Shaping a nanobody against the phosphocarrier protein HPr

A methionine on a helix of the target, HPr from Chlamydiota, lay at the centre of the site, offering a long, flexible, nonpolar side chain to a nanobody. The structures and outcomes described here were all computed, and no affinity was measured.

Target sequence: MKIVKKVKVKNKFGLHIRPAAAIAKILQSKKSSVFFTYKNDTVNARSVMGILSLVIKKNSIISVSVEGVDAEITMKEVTEVLNKCFEEE

Starting nanobody: DVQLVESGGGLVQAGGSLRVSCAASGREYPIIVSGWFRQAPGKEREFVAAILLKEGIIYYADSVKGRFTISRDSAKNTVYLQMNSLKPEDTAVYYCAALFRRKRPKSSSGEGLDYWGQGTQVTVSS

Predicted starting complex, target first:
């Protein structure tokens, strides 16, 4: 099962180290493949350094691609992190 | 095609300093992010520091801010981690990692990074 969504990043300081690490941690227990695309660059969302390399700021829109048997719950949990405000701000 | 080799680990007393290095060798690729992770016995691997080489943006884990400094020597394809005010809790195997700019991501297993070093042991005695 493959799900693709455009998601606005609501993290206060964009996709910095705290939300990137949270996403990678969530994905440790998931089976689906997850990729982020921004400005024609695609990275594996399990890679904290890959996510950071996109330099995504608050309110940027990214494409999230999730493919696997657990794609629905995986997309939901990743989206929840992208909507969260982290205290590092 | 690329090998990352860590060096500079060892045993140091609490409060001391140590500098670890990560040299990239093999075919040259544009490295876009370099960084350090660490893993203590029985614990999950954790992020320590990263530098985005084009942007110059540097990130640190909260547990090391103000004590560790990441830097680079682009002429030697080498990244350094200067570790000051070391604590026993910093004891771990320190891994260097590098992300190269590619169109096709590698396997999604593990950390999802392109290349990893073999690690260097840092032990901080109390």
């Amino acid at each position: 099962m493959k799900i693709v969504k455009k998601v606005k990043v609501k993290n206060k300081f964009g996709l910095h180290i705290r939300p990137a690490a949270a996403i990678a941690k969530i994905l440790q227990s998931k089976k689906s493949s997850v990729f982020f695309t921004y400005k024609n660059d695609t990275v594996n969302a399990r890679s904290v350094m890959g996510i950071l390399s996109l330099v995504i700021k608050k309110n940027s829109i990214i494409s999230v691609s999730v493919e696997g048997v657990d794609a629905e719950i995986t997309m939901k949990e990743v989206t929840e992190v992208l909507n969260k405000c982290f205290e590092e701000e | 095609d690329v090998q990352l080799v860590e060096s500079g680990g060892g045993l140091v007393q609490a409060g001391g300093s140590l500098r670890v290095s990560c040299a990239a060798s093999g075919r040259e690729y544009p490295i876009i992010v370099s960084g350090w992770f660490r893993q203590a016995p029985g614990k999950e691997r954790e992020f320590v520091a990263a530098i985005l080489l084009k942007e110059g943006i540097i990130y640190y884990a909260d547990s090391v801010k103000g004590r560790f400094t990441i830097s680079r020597d682009s002429a030697k394809n080498t990244v350094y981690l200067q570790m000051n005010s070391l604590k026993p809790e910093d004891t771990a195997v320190y891994y260097c990692a590098a992300l190269f700019r590619r169109k096709r991501p590698k396997s999604s297993s593990g950390e999802g990074l392109d290349y990893w070093g073999q690690g260097t042991q840092v032990t901080v005695s109390s």

Residues are numbered sequentially along each chain, without an antibody scheme, and every replacement was in the binder. Initially, binder Val33, Phe37 and Ala97 surrounded that methionine, target Met49. Binder Glu44, Asp62 and Arg101 formed salt bridges with target Lys25, Arg18 and Asp41, respectively.

The first trial, Tyr59→Thr, replaced a CDR2 ring that lay against target His16, Ile17 and Leu52. Against the starting design, the variant lost heavily on predicted affinity. It could not be placed reliably on the target, perhaps because threonine was too short to span that patch.

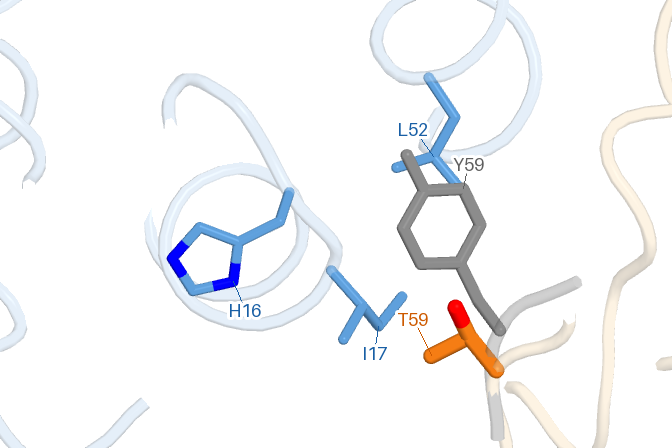
Tyr59→Thr near target His16, Ile17 and Leu52, with the old side chain gray, the new one orange and the target's residues blue. Here and below, any dashes link polar atoms that lie close in one sampled model; the description keeps to bonds found in a majority of the models.

The second trial was Ser34→Trp/Leu52→Thr/Ile57→Trp/Leu99→Thr. Binder Leu52 rested on target Leu52, while the others only brushed target Met49, Gly50, Ser53 or Val55. The set was predicted to leave binding about unchanged. Trp57 reached target Val55 and Lys57, and Thr99 met target Ser53, but Thr52 nearly lost contact, so gains and losses may have cancelled.

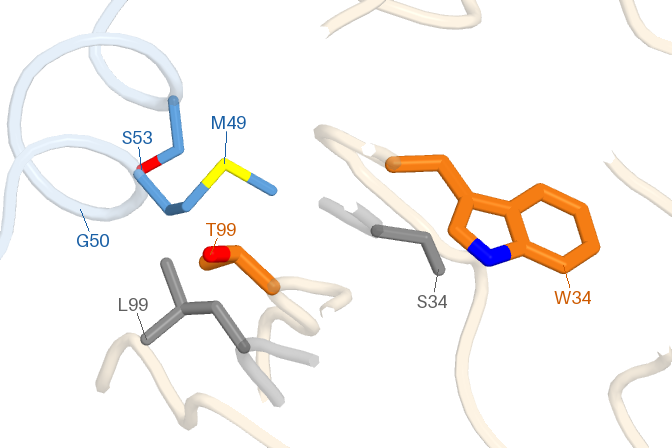
Leu99→Thr and Ser34→Trp near target Met49, Gly50 and Ser53.

Glu111→Ile then altered a CDR3 residue with no steady contact. This variant likely ranked far above the starting design and became the current lead. Ile111 lay against target Asp41 and Val43, and its backbone hydrogen-bonded to that of target Thr42. A branched hydrocarbon probably suited this strand better than a carboxylate, which Asp41 would repel.

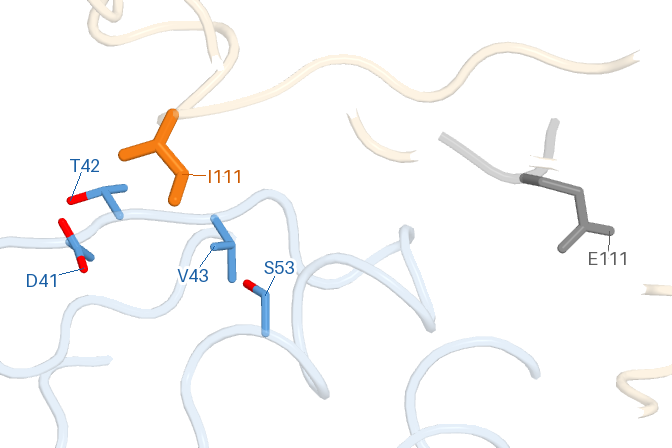
Glu111→Ile near target Asp41, Thr42 and Val43, with the old binder laid onto the new pose.

Ala97→Trp enlarged a CDR3 residue in contact with target Met49. Against the current lead, it lost heavily on predicted affinity. No dependable arrangement of the complex emerged, suggesting that an indole ring filled space the methionine needed.

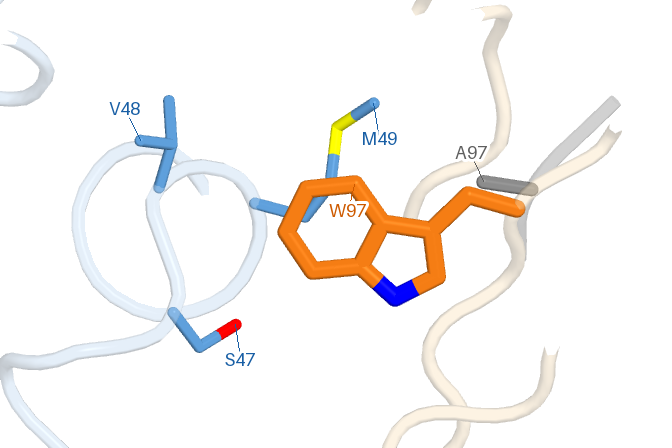
Ala97→Trp near target Ser47, Val48 and Met49.

Next came Gly35→Ala/Tyr59→His/Ile111→Arg/Asp114→Tyr. Gly35 grazed target Met49, Tyr59 and Ile111 held the patches already described, and Asp114 touched Met49 while hydrogen-bonding to target Ser47. The set was predicted to make a much poorer binder. The pose changed, with His59 against target Ala21, Arg111 hydrogen-bonded to target Ser53, and Tyr114 lacking the bond to Ser47. Several anchors had changed together, so none could be blamed alone.

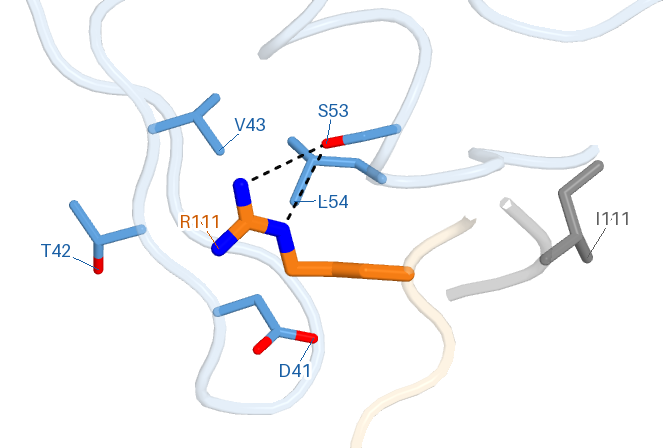
Ile111→Arg near target Asp41, Val43, Ser53 and Leu54, with the old binder laid onto the new pose.

In Ile32→Trp/Leu99→Phe/Ser107→Pro/Gly110→Lys, only Leu99 had firm contact, with target Met49, while the rest skimmed target Ser53, Phe35 or Thr42. The variant likely ranked alongside the current lead. Phe99 extended to target Gly50 and Ser53, but Ile111 lost its backbone hydrogen bond, possibly offsetting that gain.

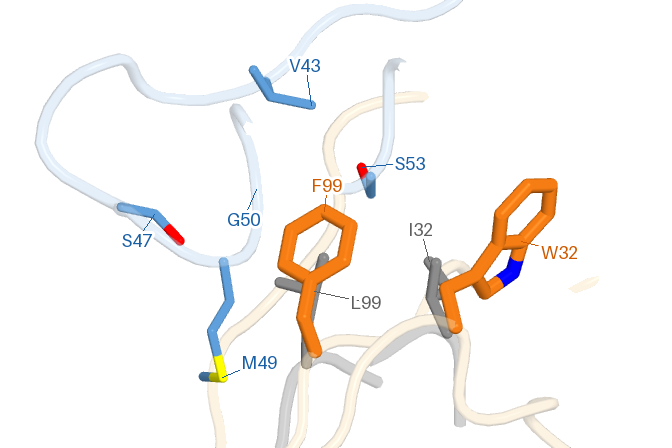
Leu99→Phe and Ile32→Trp near target Met49, Gly50 and Ser53.

Gly112→Pro changed a CDR3 residue that had no lasting contact. It won on predicted affinity and was carried forward. Pro112 settled against target Val43, and Ile111 reached target Phe35 while giving up target Asp41 and the backbone bond. Proline plausibly added nonpolar surface and stiffened the loop.

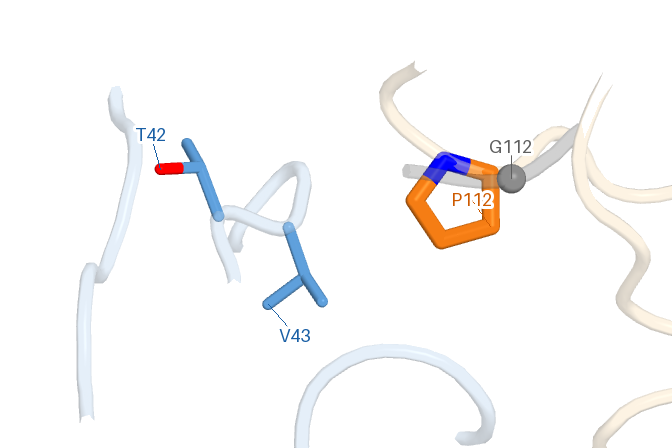
Gly112→Pro near target Thr42 and Val43.

The eighth trial was Val33→Ile/Ala98→Leu/Leu99→Ile/Pro112→Gly. The first three residues lay on or near target Met49, and Pro112 on target Val43. Binding was predicted to stay much the same. Gly112 lost its contact, but binder Ser109 and Gly110 formed hydrogen bonds with target Thr42 and Asp41, which may have compensated for the proline.

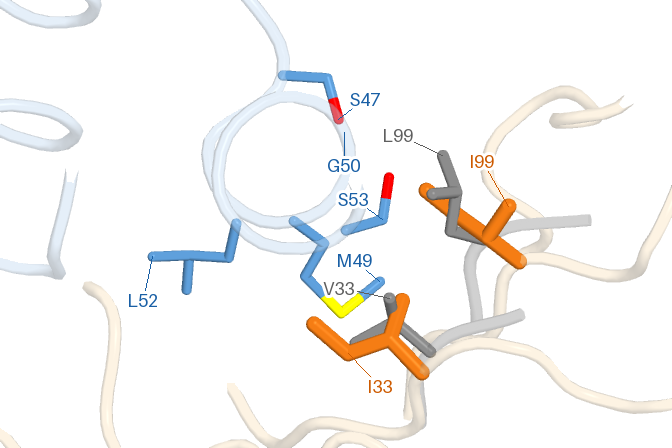
Leu99→Ile and Val33→Ile near target Met49, Gly50, Leu52 and Ser53.

Ser107→Thr added a methyl group to a CDR3 residue now clear of the target. The variant likely ranked level with the current lead. Thr107 also stayed clear, presumably leaving the methyl nothing to bury against.

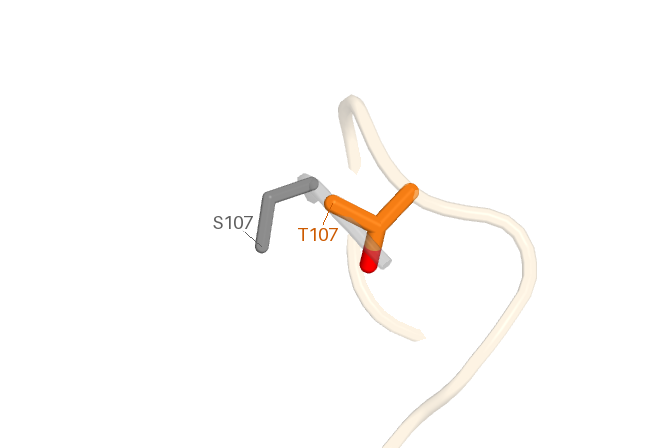
Ser107→Thr, with no target residue close enough to draw.

Glu28→Thr/Ile32→Leu/Leu53→Ile/Ile58→Thr involved CDR1 and CDR2 residues, of which only Ile32 even brushed the target, at Ser53. The variant tied on predicted affinity. None of the new side chains made steady contact, which probably explained the tolerance.

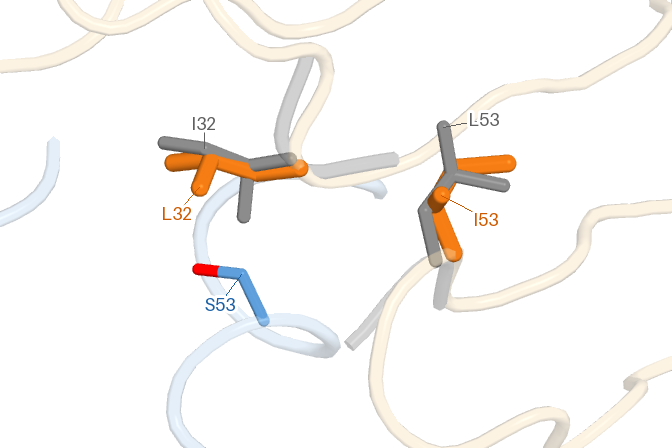
Ile32→Leu and Leu53→Ile near target Ser53.

Pro30→Ser/Leu52→Asn/Phe100→Ala/Asp114→Glu followed. Pro30 and Phe100 were off the interface, binder Leu52 touched target Leu52 and Ser53, and Asp114 engaged target Ser47 and Met49. The set was expected to leave binding essentially unchanged. Asn52 hydrogen-bonded to the backbone of target Leu52 and Glu114 kept the bond to Ser47, so both seemed workable substitutes.

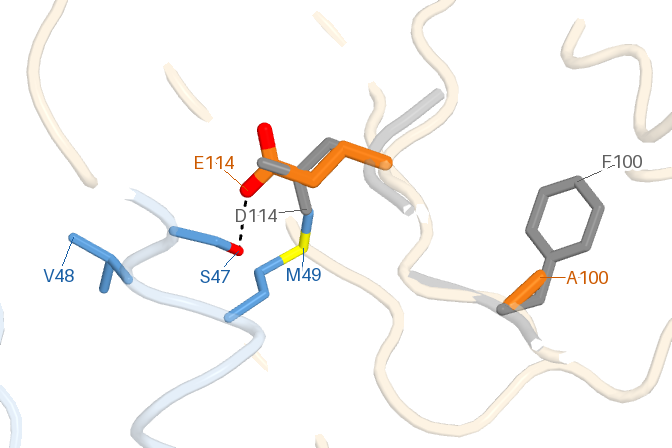
Asp114→Glu and Phe100→Ala near target Ser47, Val48 and Met49.

Leu52→Phe put a ring in the CDR2 position touching target Leu52 and Ser53. The variant likely ranked far below the current lead. Phe52 kept those contacts, but binder Val33, Glu55 and Tyr59 lost target Ser53, Val55 and His16, respectively, as though the ring had wedged the surfaces apart.

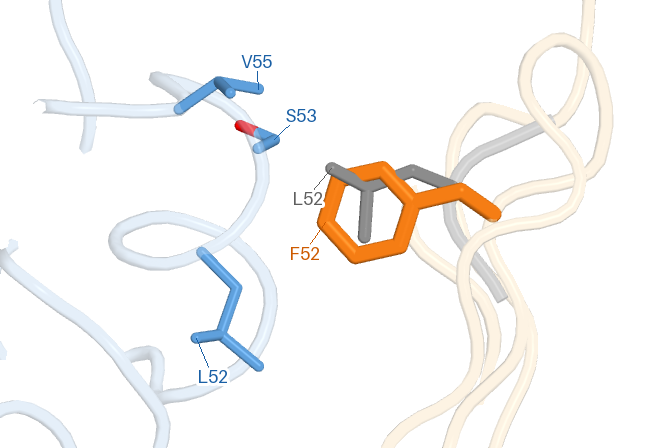
Leu52→Phe near target Leu52, Ser53 and Val55.

Ile57→Pro altered a CDR2 residue that grazed target Val55. It roughly matched the current lead on predicted affinity. Pro57 closed on Val55, but binder Leu52, Glu55 and Asp114 each shed a contact, apparently an even exchange.

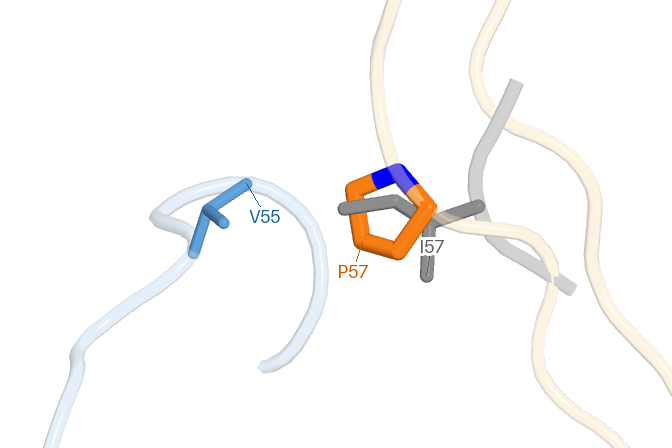
Ile57→Pro near target Val55.

Leu52→Trp returned to the binder leucine facing target Leu52 and Ser53. It was predicted to make a far poorer binder. The complex could not be modelled with confidence, which, like the phenylalanine result, suggested too little room for an aromatic ring.

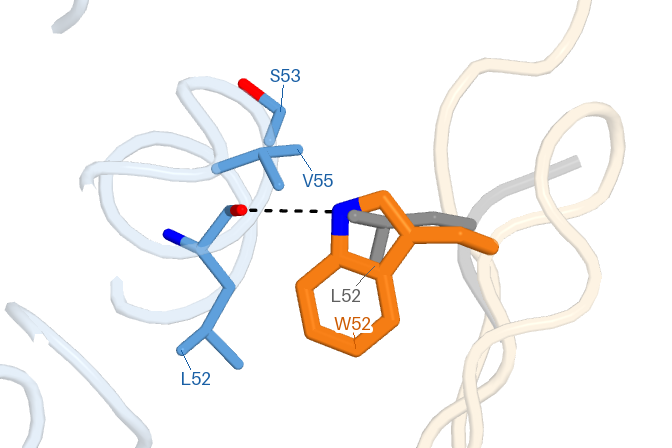
Leu52→Trp near target Leu52, Ser53 and Val55.

In Pro30→Arg/Glu55→Arg/Arg102→Asp/Lys106→Arg, only Glu55 touched the target, at Val55. The variant likely ranked above the current lead and took its place. Arg55 kept that contact, the other three made none, and binder Leu52 slipped off target Leu52. The contacts did not explain the gain, and no single replacement could be credited.

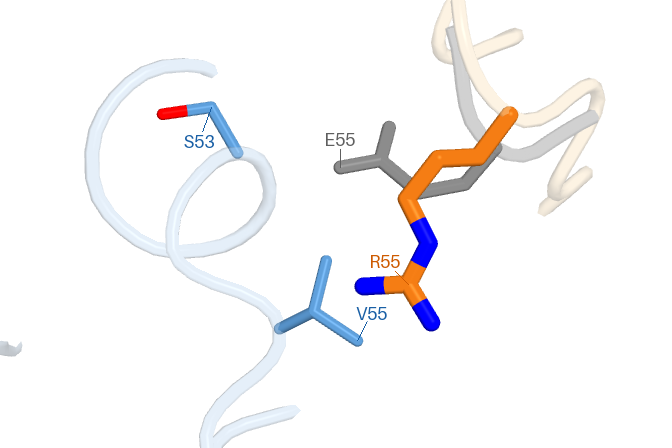
Glu55→Arg near target Ser53 and Val55.

Leu52→Asn/Arg55→Tyr/Phe100→Ala/Asp114→Glu changed the residues touching target Ser53 and Val55, the uninvolved Phe100, and the partner of target Ser47. The variant lost on predicted affinity. Tyr55 and Glu114 preserved their predecessors' contacts, but Asn52 only skimmed the target, without its earlier hydrogen bond. Since three of these replacements had been tolerated before, Tyr55 or the altered background may have been responsible.

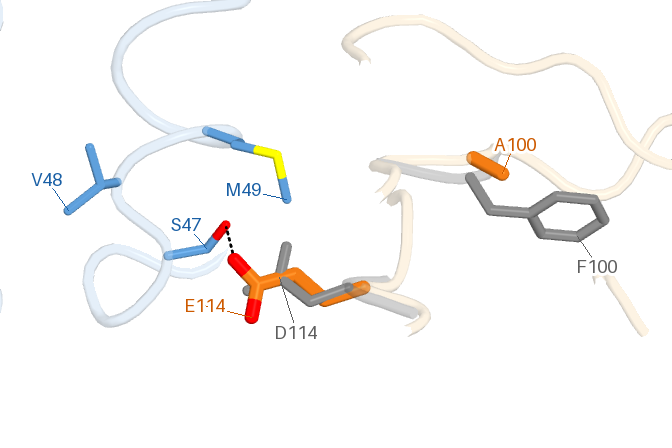
Asp114→Glu and Phe100→Ala near target Ser47, Val48 and Met49.

Gly110→Ala modified a CDR3 residue that brushed target Thr42. It was predicted to make little difference to binding. Ala110 remained just as marginal, so its methyl probably contributed little.

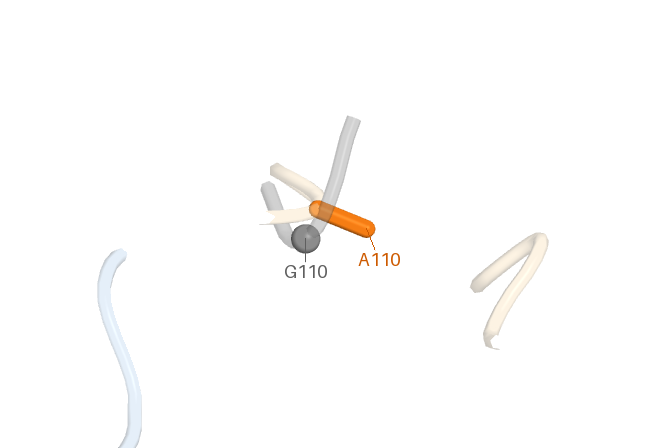
Gly110→Ala, with no target residue close enough to draw.

The best design overall carried Pro30→Arg/Glu55→Arg/Arg102→Asp/Lys106→Arg/Glu111→Ile/Gly112→Pro. Its interface was modelled with confidence, and it was predicted to bind far better than the starting nanobody.

Final sequence: DVQLVESGGGLVQAGGSLRVSCAASGREYRIIVSGWFRQAPGKEREFVAAILLKRGIIYYADSVKGRFTISRDSAKNTVYLQMNSLKPEDTAVYYCAALFRDKRPRSSSGIPLDYWGQGTQVTVSS

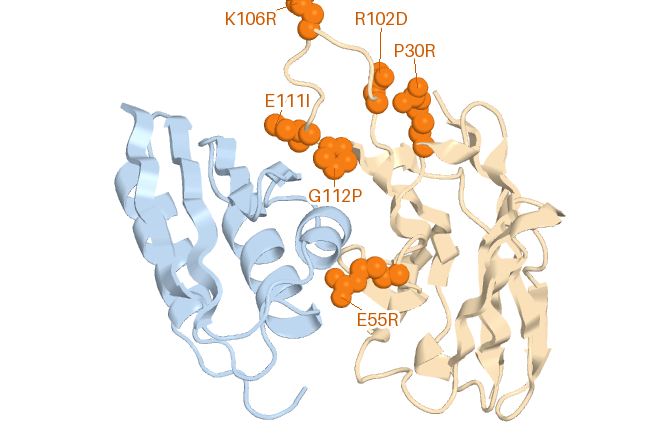
The final complex, with the target pale blue, the binder pale orange and side chains that differ from the start as orange spheres.

The predictions favored a nonpolar enclosure for target Met49, built from binder Val33, Phe37, Leu99 and a small Ala97, with an acidic residue at binder position 114 hydrogen-bonding to target Ser47. They favored tyrosine at binder position 59, covering target His16, Ile17 and Leu52 alongside binder Phe47. The clearest gains came from nonpolar CDR3 residues, Ile111 against target Phe35, Thr42 and Val43, and Pro112 against Val43. Binder Arg55 and Ile57 covered target Val55, while the salt bridges from binder Glu44 and Asp62 to target Lys25 and Arg18 persisted untested. The predictions argued against shortening Tyr59 to threonine, placing tryptophan at binder position 97, or forcing an aromatic ring into binder position 52, where leucine fitted and smaller residues were sometimes tolerated.